User: The target is a metal-binding protein from Alphaproteobacteria.

Target sequence: MADASAPVELLVCTTCRAGQPTDAEGPRPGTQLFDALGASDLPDNVTIKGVECFSNCDFGCSITVRGGDERWTYVYGNFTGADDAELVADGITKYAATADGLVPWRERSTHFRKNCIARIPPLEIPE

Starting antibody Fv: VH: EVQLQQSGAELVRPGALVKLSCKASGFTFSRSYIHWVKQRPEQGLELIGWILPGVGITIYDPKFQDKASITADTSSNTAYLQLSSLTSEDTAVYYCARYRFFRFDYWGQGTTLTVSS VL: DIKMTQSPSSMSASLGESVTITCKASRDIDDQLSWYQQKPWKSPKTLIYYADSLKDGVPSRFSGSGSGQDYSLTISSLESDDTATYYCLQNYKSPRTFGSGTKLELK

Co-folded model of the target and the binder:
Amino acid sequence: MADASAPVELLVCTTCRAGQPTDAEGPRPGTQLFDALGASDLPDNVTIKGVECFSNCDFGCSITVRGGDERWTYVYGNFTGADDAELVADGITKYAATADGLVPWRERSTHFRKNCIARIPPLEIPE
Amino acid sequence: EVQLQQSGAELVRPGALVKLSCKASGFTFSRSYIHWVKQRPEQGLELIGWILPGVGITIYDPKFQDKASITADTSSNTAYLQLSSLTSEDTAVYYCARYRFFRFDYWGQGTTLTVSS
Amino acid sequence: DIKMTQSPSSMSASLGESVTITCKASRDIDDQLSWYQQKPWKSPKTLIYYADSLKDGVPSRFSGSGSGQDYSLTISSLESDDTATYYCLQNYKSPRTFGSGTKLELK
Repeated sequence: MADASAPVELLVCTTCRAGQPTDAEGPRPGTQLFDALGASDLPDNVTIKGVECFSNCDFGCSITVRGGDERWTYVYGNFTGADDAELVADGITKYAATADGLVPWRERSTHFRKNCIARIPPLEIPE
Repeated sequence: EVQLQQSGAELVRPGALVKLSCKASGFTFSRSYIHWVKQRPEQGLELIGWILPGVGITIYDPKFQDKASITADTSSNTAYLQLSSLTSEDTAVYYCARYRFFRFDYWGQGTTLTVSS
Repeated sequence: DIKMTQSPSSMSASLGESVTITCKASRDIDDQLSWYQQKPWKSPKTLIYYADSLKDGVPSRFSGSGSGQDYSLTISSLESDDTATYYCLQNYKSPRTFGSGTKLELK
């Protein structure tokens, strides 16, 4: 049986501009989202990590949620920055409560329903 | 138990600078989103911006980006709104409010600012 | 910016009547709409969040409805204490924006 207590990682793209011009003033939206999530109430088994995007971030910030050998990994996009921190914290809390990473559809916010970039099977693919 | 206690009314001259305060109690201030809201008669409610005190993140509505400065002191659980280059258009009631779970769940009592020559 | 079109701007109604106030968003806001009541010289108070969820301590004669772009606040069995200005707020995207308000008066 999958174990819901397995560690969960929330990866946040910190270099994201969320569509701002390259000369925009102030901290990057992705960094602000990362910092706001660090101040959020998250489950004890969740770790937040900042990562660098390898692609142009002209449209929205992205996150990846993964955890353990038996959970599905999800990539979500189109976040605008620190204003989305509560939305992300709610989503990761629900994800961390699952053993397989499959949050019931009706429990997902509309953002998480509409903005899934990728769904990656667990390392131990069930037969 | 949750309270947001704002500083008293201010009467100031055009061109001056003012700093309004909002003291929080009954909740974890450093992890709470504190917004400032401007209300003029006939203009309704306008969001100025917000702060997350524990990490110092501030976000402003673009209309207020050159007018307002939002800060916080976590040792005193107090948020501040500084308004510069005051004009008669800054005459308003200013509220602080806690934003949580997709709503403003607690509001301060408001501070009346009057800008008059 | 997401524009919130609130109507009517003012209305009069009698005790015991049912009244409805509407807000239309300029785009889909995913039920992320809240309603506030403000009496003269007082700060706003939350009535409804998530379009239809009643805040604890708010009388059940207040109800919210709607989805997508179109939302309503209904006050059934109007009481004299309901005289106030009512505002909607979209909480979907920054900057969060208020409707222009509806002033409700008793006849």

Reply: All structures and binding outcomes here come from computed models of the complex, not from measurements.

User: Numbering sequentially along each chain, what happens with heavy L52->N, I57->L, Y99->D and F101->V?

Reply: This mutant ranks far worse, with no reliable binding pose. In the parent sequence, heavy L52 and I57 both rest on target A36, while heavy Y99 and the F101 backbone meet target E86. Making a nonpolar contact polar, or placing an acid beside E86, could be costly, but no single mutation can be blamed.

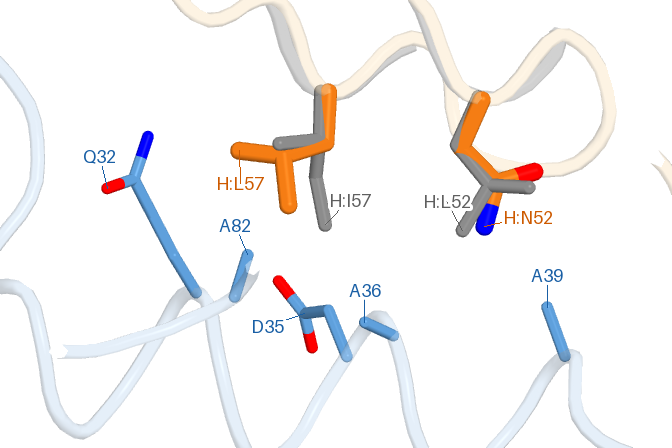
Heavy I57->L and L52->N on the parent pose near target Q32, D35, A36 and A82, with old side chains gray, new ones orange and target residues blue. Throughout, dashed lines are the polar contacts of just the one model drawn; the text goes by what most predictions agree on, which may be fewer bonds.

User: What about heavy I57->Y?

Reply: It is predicted to be highly damaging. Heavy I57 fits against target Q32, D35, A36 and A82, and with tyrosine the antibody cannot be placed with confidence. The ring is probably too bulky for that spot.

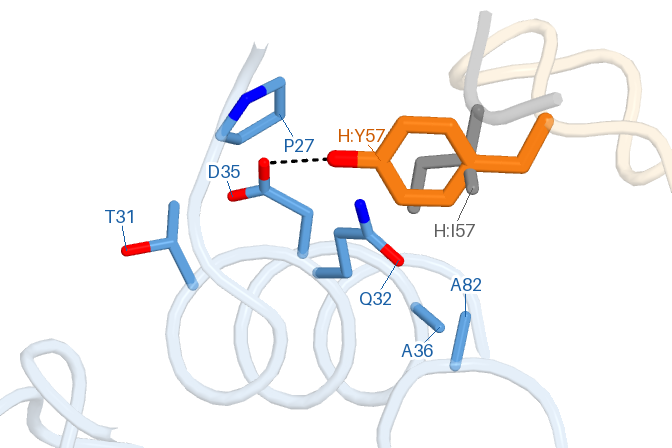
Heavy I57->Y among target Q32, D35, A36 and A82.

User: And heavy Y33->F, G56->S, F101->Y and F102->N together?

Reply: The mutant is expected to be a much weaker binder. Heavy Y33, F101 and F102 originally gather around target E86, while heavy G56 has no lasting contact. No dependable complex emerges to show which mutation matters.

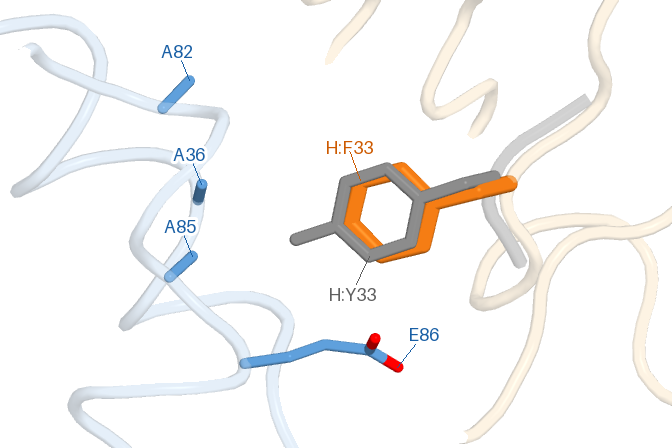
Heavy Y33->F on the parent pose, near target A36, A82, A85 and E86.

User: What does heavy F102->N do alone?

Reply: It ranks far worse and leaves the pose uncertain. Heavy F102 only grazes target E86 and L87, so its contacts do not explain so large an effect.

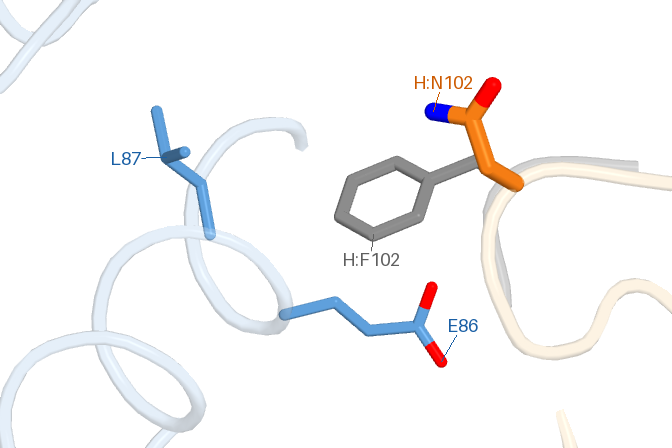
Heavy F102->N on the parent pose, beside target E86 and L87.

User: How does heavy G54->A fare?

Reply: It ranks better and joins the parent sequence. The glycine in this CDR-H2 position has no stable contact, whereas alanine brushes target A39; meanwhile, heavy I57 loses its packing against target D35. The methyl group may extend the nonpolar contact or steady the loop, since alanine is less flexible than glycine.

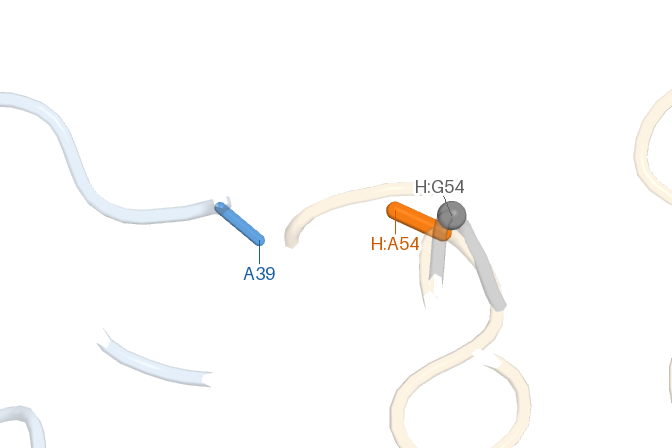
Heavy G54->A beside target A39.

User: What about light S94->Y?

Reply: A much weaker binder is expected. Light S94 sits against target D83 and hydrogen-bonds to it, while the mutant has no convincing pose. Tyrosine also has a hydroxyl, but its ring likely holds that group too far out to replace serine's.

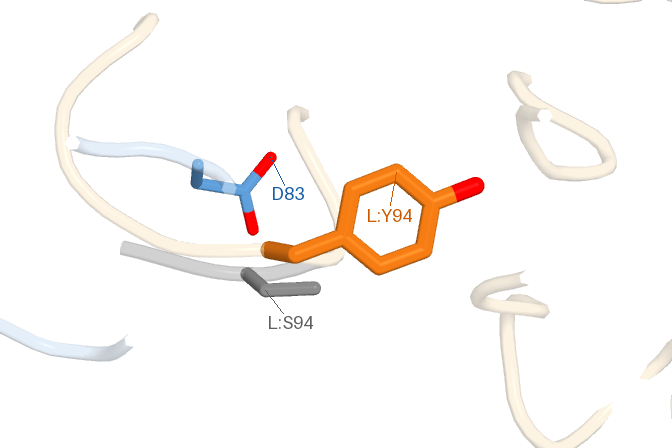
Light S94->Y on the parent pose, next to target D83.

User: And light Q32->D?

Reply: This one ranks worse. The residue trades a faint contact with target L87 for one with T110, and the antibody shifts. Heavy Y33 gains a hydrogen bond to target S40, but heavy W50 loses its bond to target D83. Heavy R31 now leans on target S40 and D41, giving up its D41 salt bridge and its bond to the A39 backbone. The losses seem to outweigh the gains.

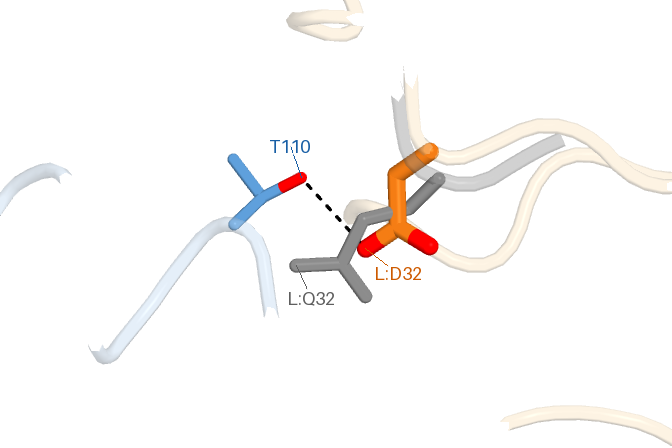
Light Q32->D near target T110, with the parent overlaid on the new pose.

User: What if heavy V55->L, F101->W and F102->L are combined with light D30->Y?

Reply: The combination is predicted to be severely damaging. In the parent sequence, these residues meet target D35, E86, L87 and T110, respectively. All but heavy F102->L add bulk, so crowding is plausible, though there is no trustworthy pose to confirm it.

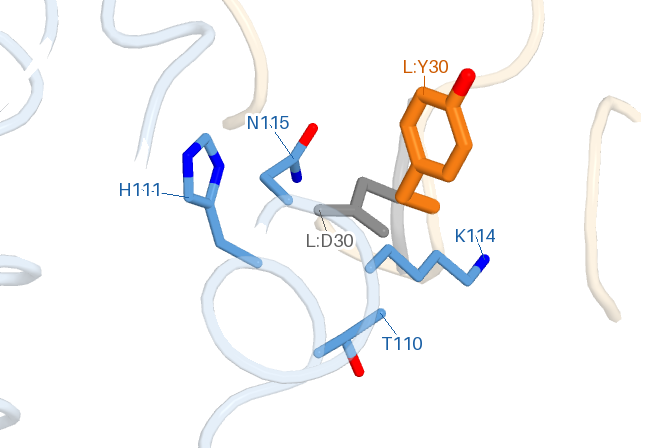
Light D30->Y on the parent pose, near target T110, H111 and K114.

User: How about heavy Y33->F by itself?

Reply: It ranks far worse, with no settled binding mode. Heavy Y33 only skims target A36, A82 and A85 in the current parent sequence, which does not explain why removing its hydroxyl costs so much here.

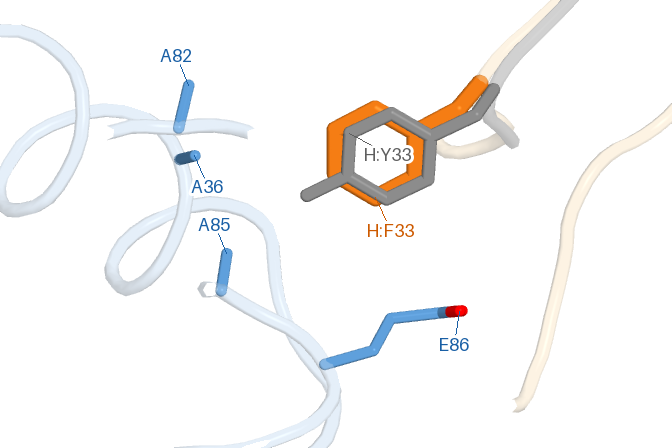
Heavy Y33->F overlaid on the parent pose, with target A36, A82, A85 and E86.

User: What does heavy D105->S do?

Reply: It is predicted to be advantageous, and the parent sequence now carries it along with heavy G54->A. Neither aspartate nor serine keeps a contact with the target, so the benefit is presumably indirect. It might adjust CDR-H3 or ease repulsion from an acidic target surface.

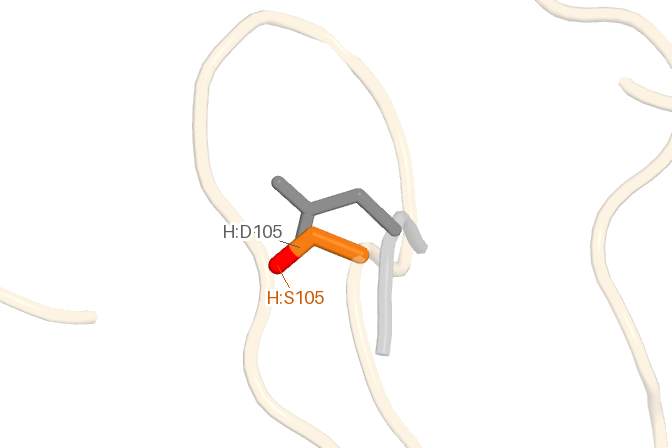
Heavy D105->S, with no target residue close enough to draw.

User: And heavy Y33->L, F101->S and F102->Y with light D30->Y?

Reply: This mutant ranks far worse. Heavy residue 33 moves from target E86 to D83, and heavy residue 101 loses its backbone bond to E86. Light residue 30 leaves target T110 and H111 for F59 and N78. In the shifted pose, heavy Y102 hydrogen-bonds to target D84 and H111, but heavy R31, W50 and I57 all lose contacts. The new interactions apparently fail to repay those lost.

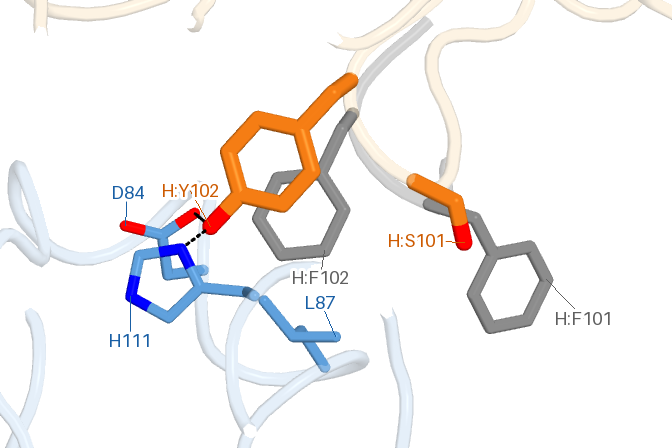
Heavy F102->Y and F101->S near target D84, L87 and H111, with the parent overlaid on the new pose.

User: What happens with light D30->N?

Reply: It is expected to be a much weaker binder. Like aspartate, asparagine hydrogen-bonds to target T110 and H111. Elsewhere, however, heavy W50 loses its hold on target A82 and D83. That distant loss may explain the result, despite added packing by heavy L52, Y99 and F102.

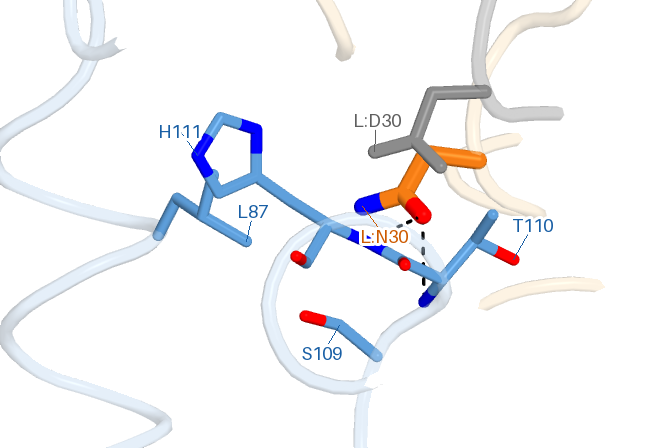
Light D30->N with target S109, T110 and H111.

User: How does light Q32->D behave in the current parent sequence?

Reply: It ranks worse again. Glutamine's slight touch on target L87 disappears, and aspartate finds no steady partner, although heavy F102 gains packing against target D90. An unpaired charge near the interface may be the cost.

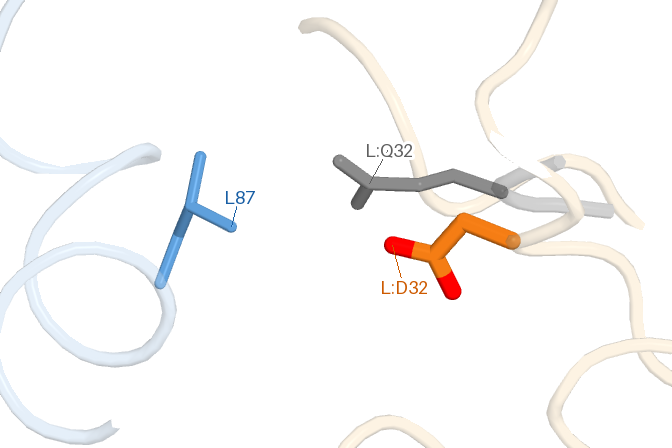
Light Q32->D near target L87.

User: What about heavy L52->A?

Reply: The mutation is predicted to be very damaging, and the complex becomes uncertain. Heavy L52 lies against target A36. Since that target side chain is so short, the antibody probably needs leucine's reach to close the gap.

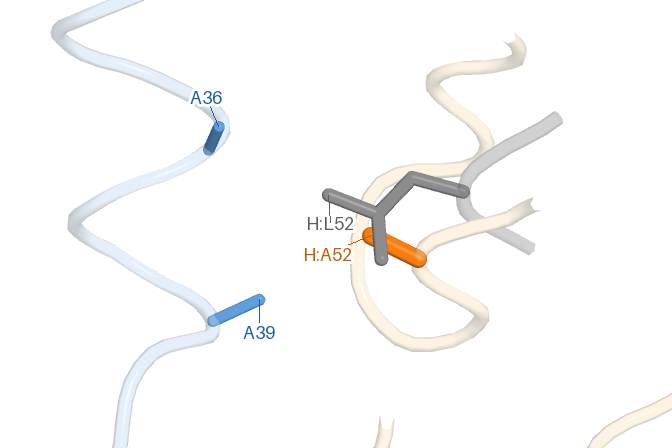
Heavy L52->A near target A36 and A39.

User: And heavy R31->Y, R100->T and F101->Y with light K93->N?

Reply: They rank far worse, with no credible pose. In the parent sequence, heavy R31 forms a salt bridge with target D41, and heavy R100 with D41 and E86. The heavy F101 backbone bonds to target E86, and light K93 to the target N78 backbone. Removing three positive charges facing an acidic surface is a likely cause, though none is tested alone.

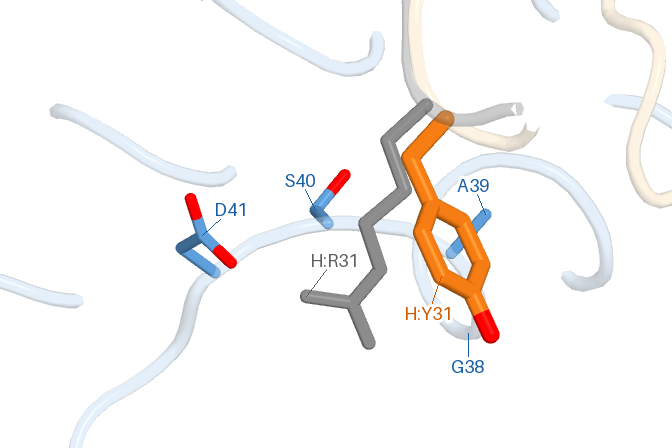
Heavy R31->Y on the parent pose, beside target G38, A39, S40 and D41.

User: What about heavy Y33->F and F102->G with light D30->G and Q32->D?

Reply: This mutant is expected to be a stronger binder and becomes the parent sequence. The pose shifts, with heavy F33 settling against target S40, A85 and E86. Heavy G102 gives up the packing on target E86 and L87, and light G30 only brushes T110. Light D32 takes over there, hydrogen-bonding to the side chain and backbone of target T110. Heavy R31 exchanges its salt bridge and target A39 bond for backbone bonds to G38 and D41, while heavy W50 loses its bond to target D83.

Heavy Y33->F and light Q32->D each rank worse alone, so their effects appear to depend on context. The glycines may make room for a pose that suits them, but no mutation can be credited separately.

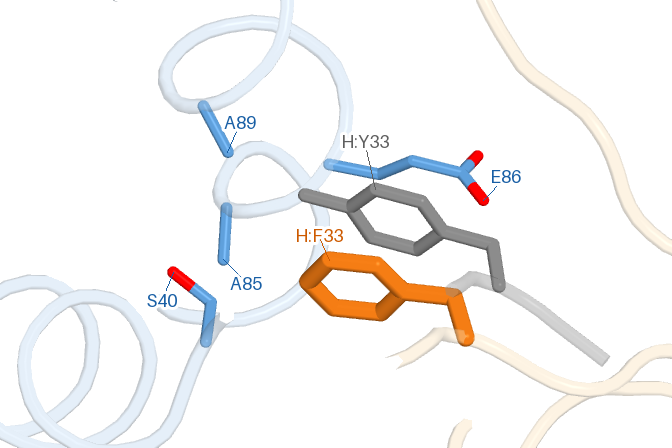
Heavy Y33->F near target S40, A85, E86 and A89, with the parent overlaid on the new pose.

User: Which design is best overall?

Reply: That last mutant, which ranks far better than the start and has a confidently predicted interface. It carries heavy Y33->F, G54->A, F102->G and D105->S, plus light D30->G and Q32->D.

Final sequence: VH: EVQLQQSGAELVRPGALVKLSCKASGFTFSRSFIHWVKQRPEQGLELIGWILPAVGITIYDPKFQDKASITADTSSNTAYLQLSSLTSEDTAVYYCARYRFGRFSYWGQGTTLTVSS VL: DIKMTQSPSSMSASLGESVTITCKASRDIGDDLSWYQQKPWKSPKTLIYYADSLKDGVPSRFSGSGSGQDYSLTISSLESDDTATYYCLQNYKSPRTFGSGTKLELK

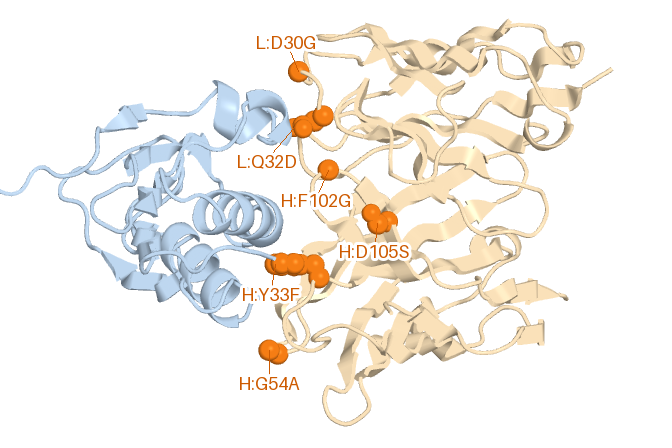
The whole final complex, with the target pale blue, the antibody pale orange and side chains that differ from the start as orange spheres.

User: What does this target want from a binder?

Reply: The predictions favor nonpolar side chains against the target's helical alanines. Heavy L52, V55 and I57 cover target A36 and A39, heavy W50 covers A82, and heavy F33 covers A85. Size appears important, with medium aliphatic residues preferred at heavy 52 and 57.

They also favor complementary charges. In the final model, heavy R100 pairs with target D90 and light R96 with target E86, while light D28, D31 and D52 meet target K114, R113 and R106, respectively. Heavy R31 bonds to the target backbone around S40, light D32 bonds to target T110, and the heavy F101 ring lies on target D90, T93 and K94. Many of these roles rest on modelled contacts alone.

Small residues are favored at heavy 54 and 105. The predictions argue against tyrosine at heavy 57 or light 94, alanine at heavy 52, asparagine at heavy 102 or light 30, and probably the removal of several positive charges. They support heavy F33 and light D32 only as a set with the glycines at heavy 102 and light 30.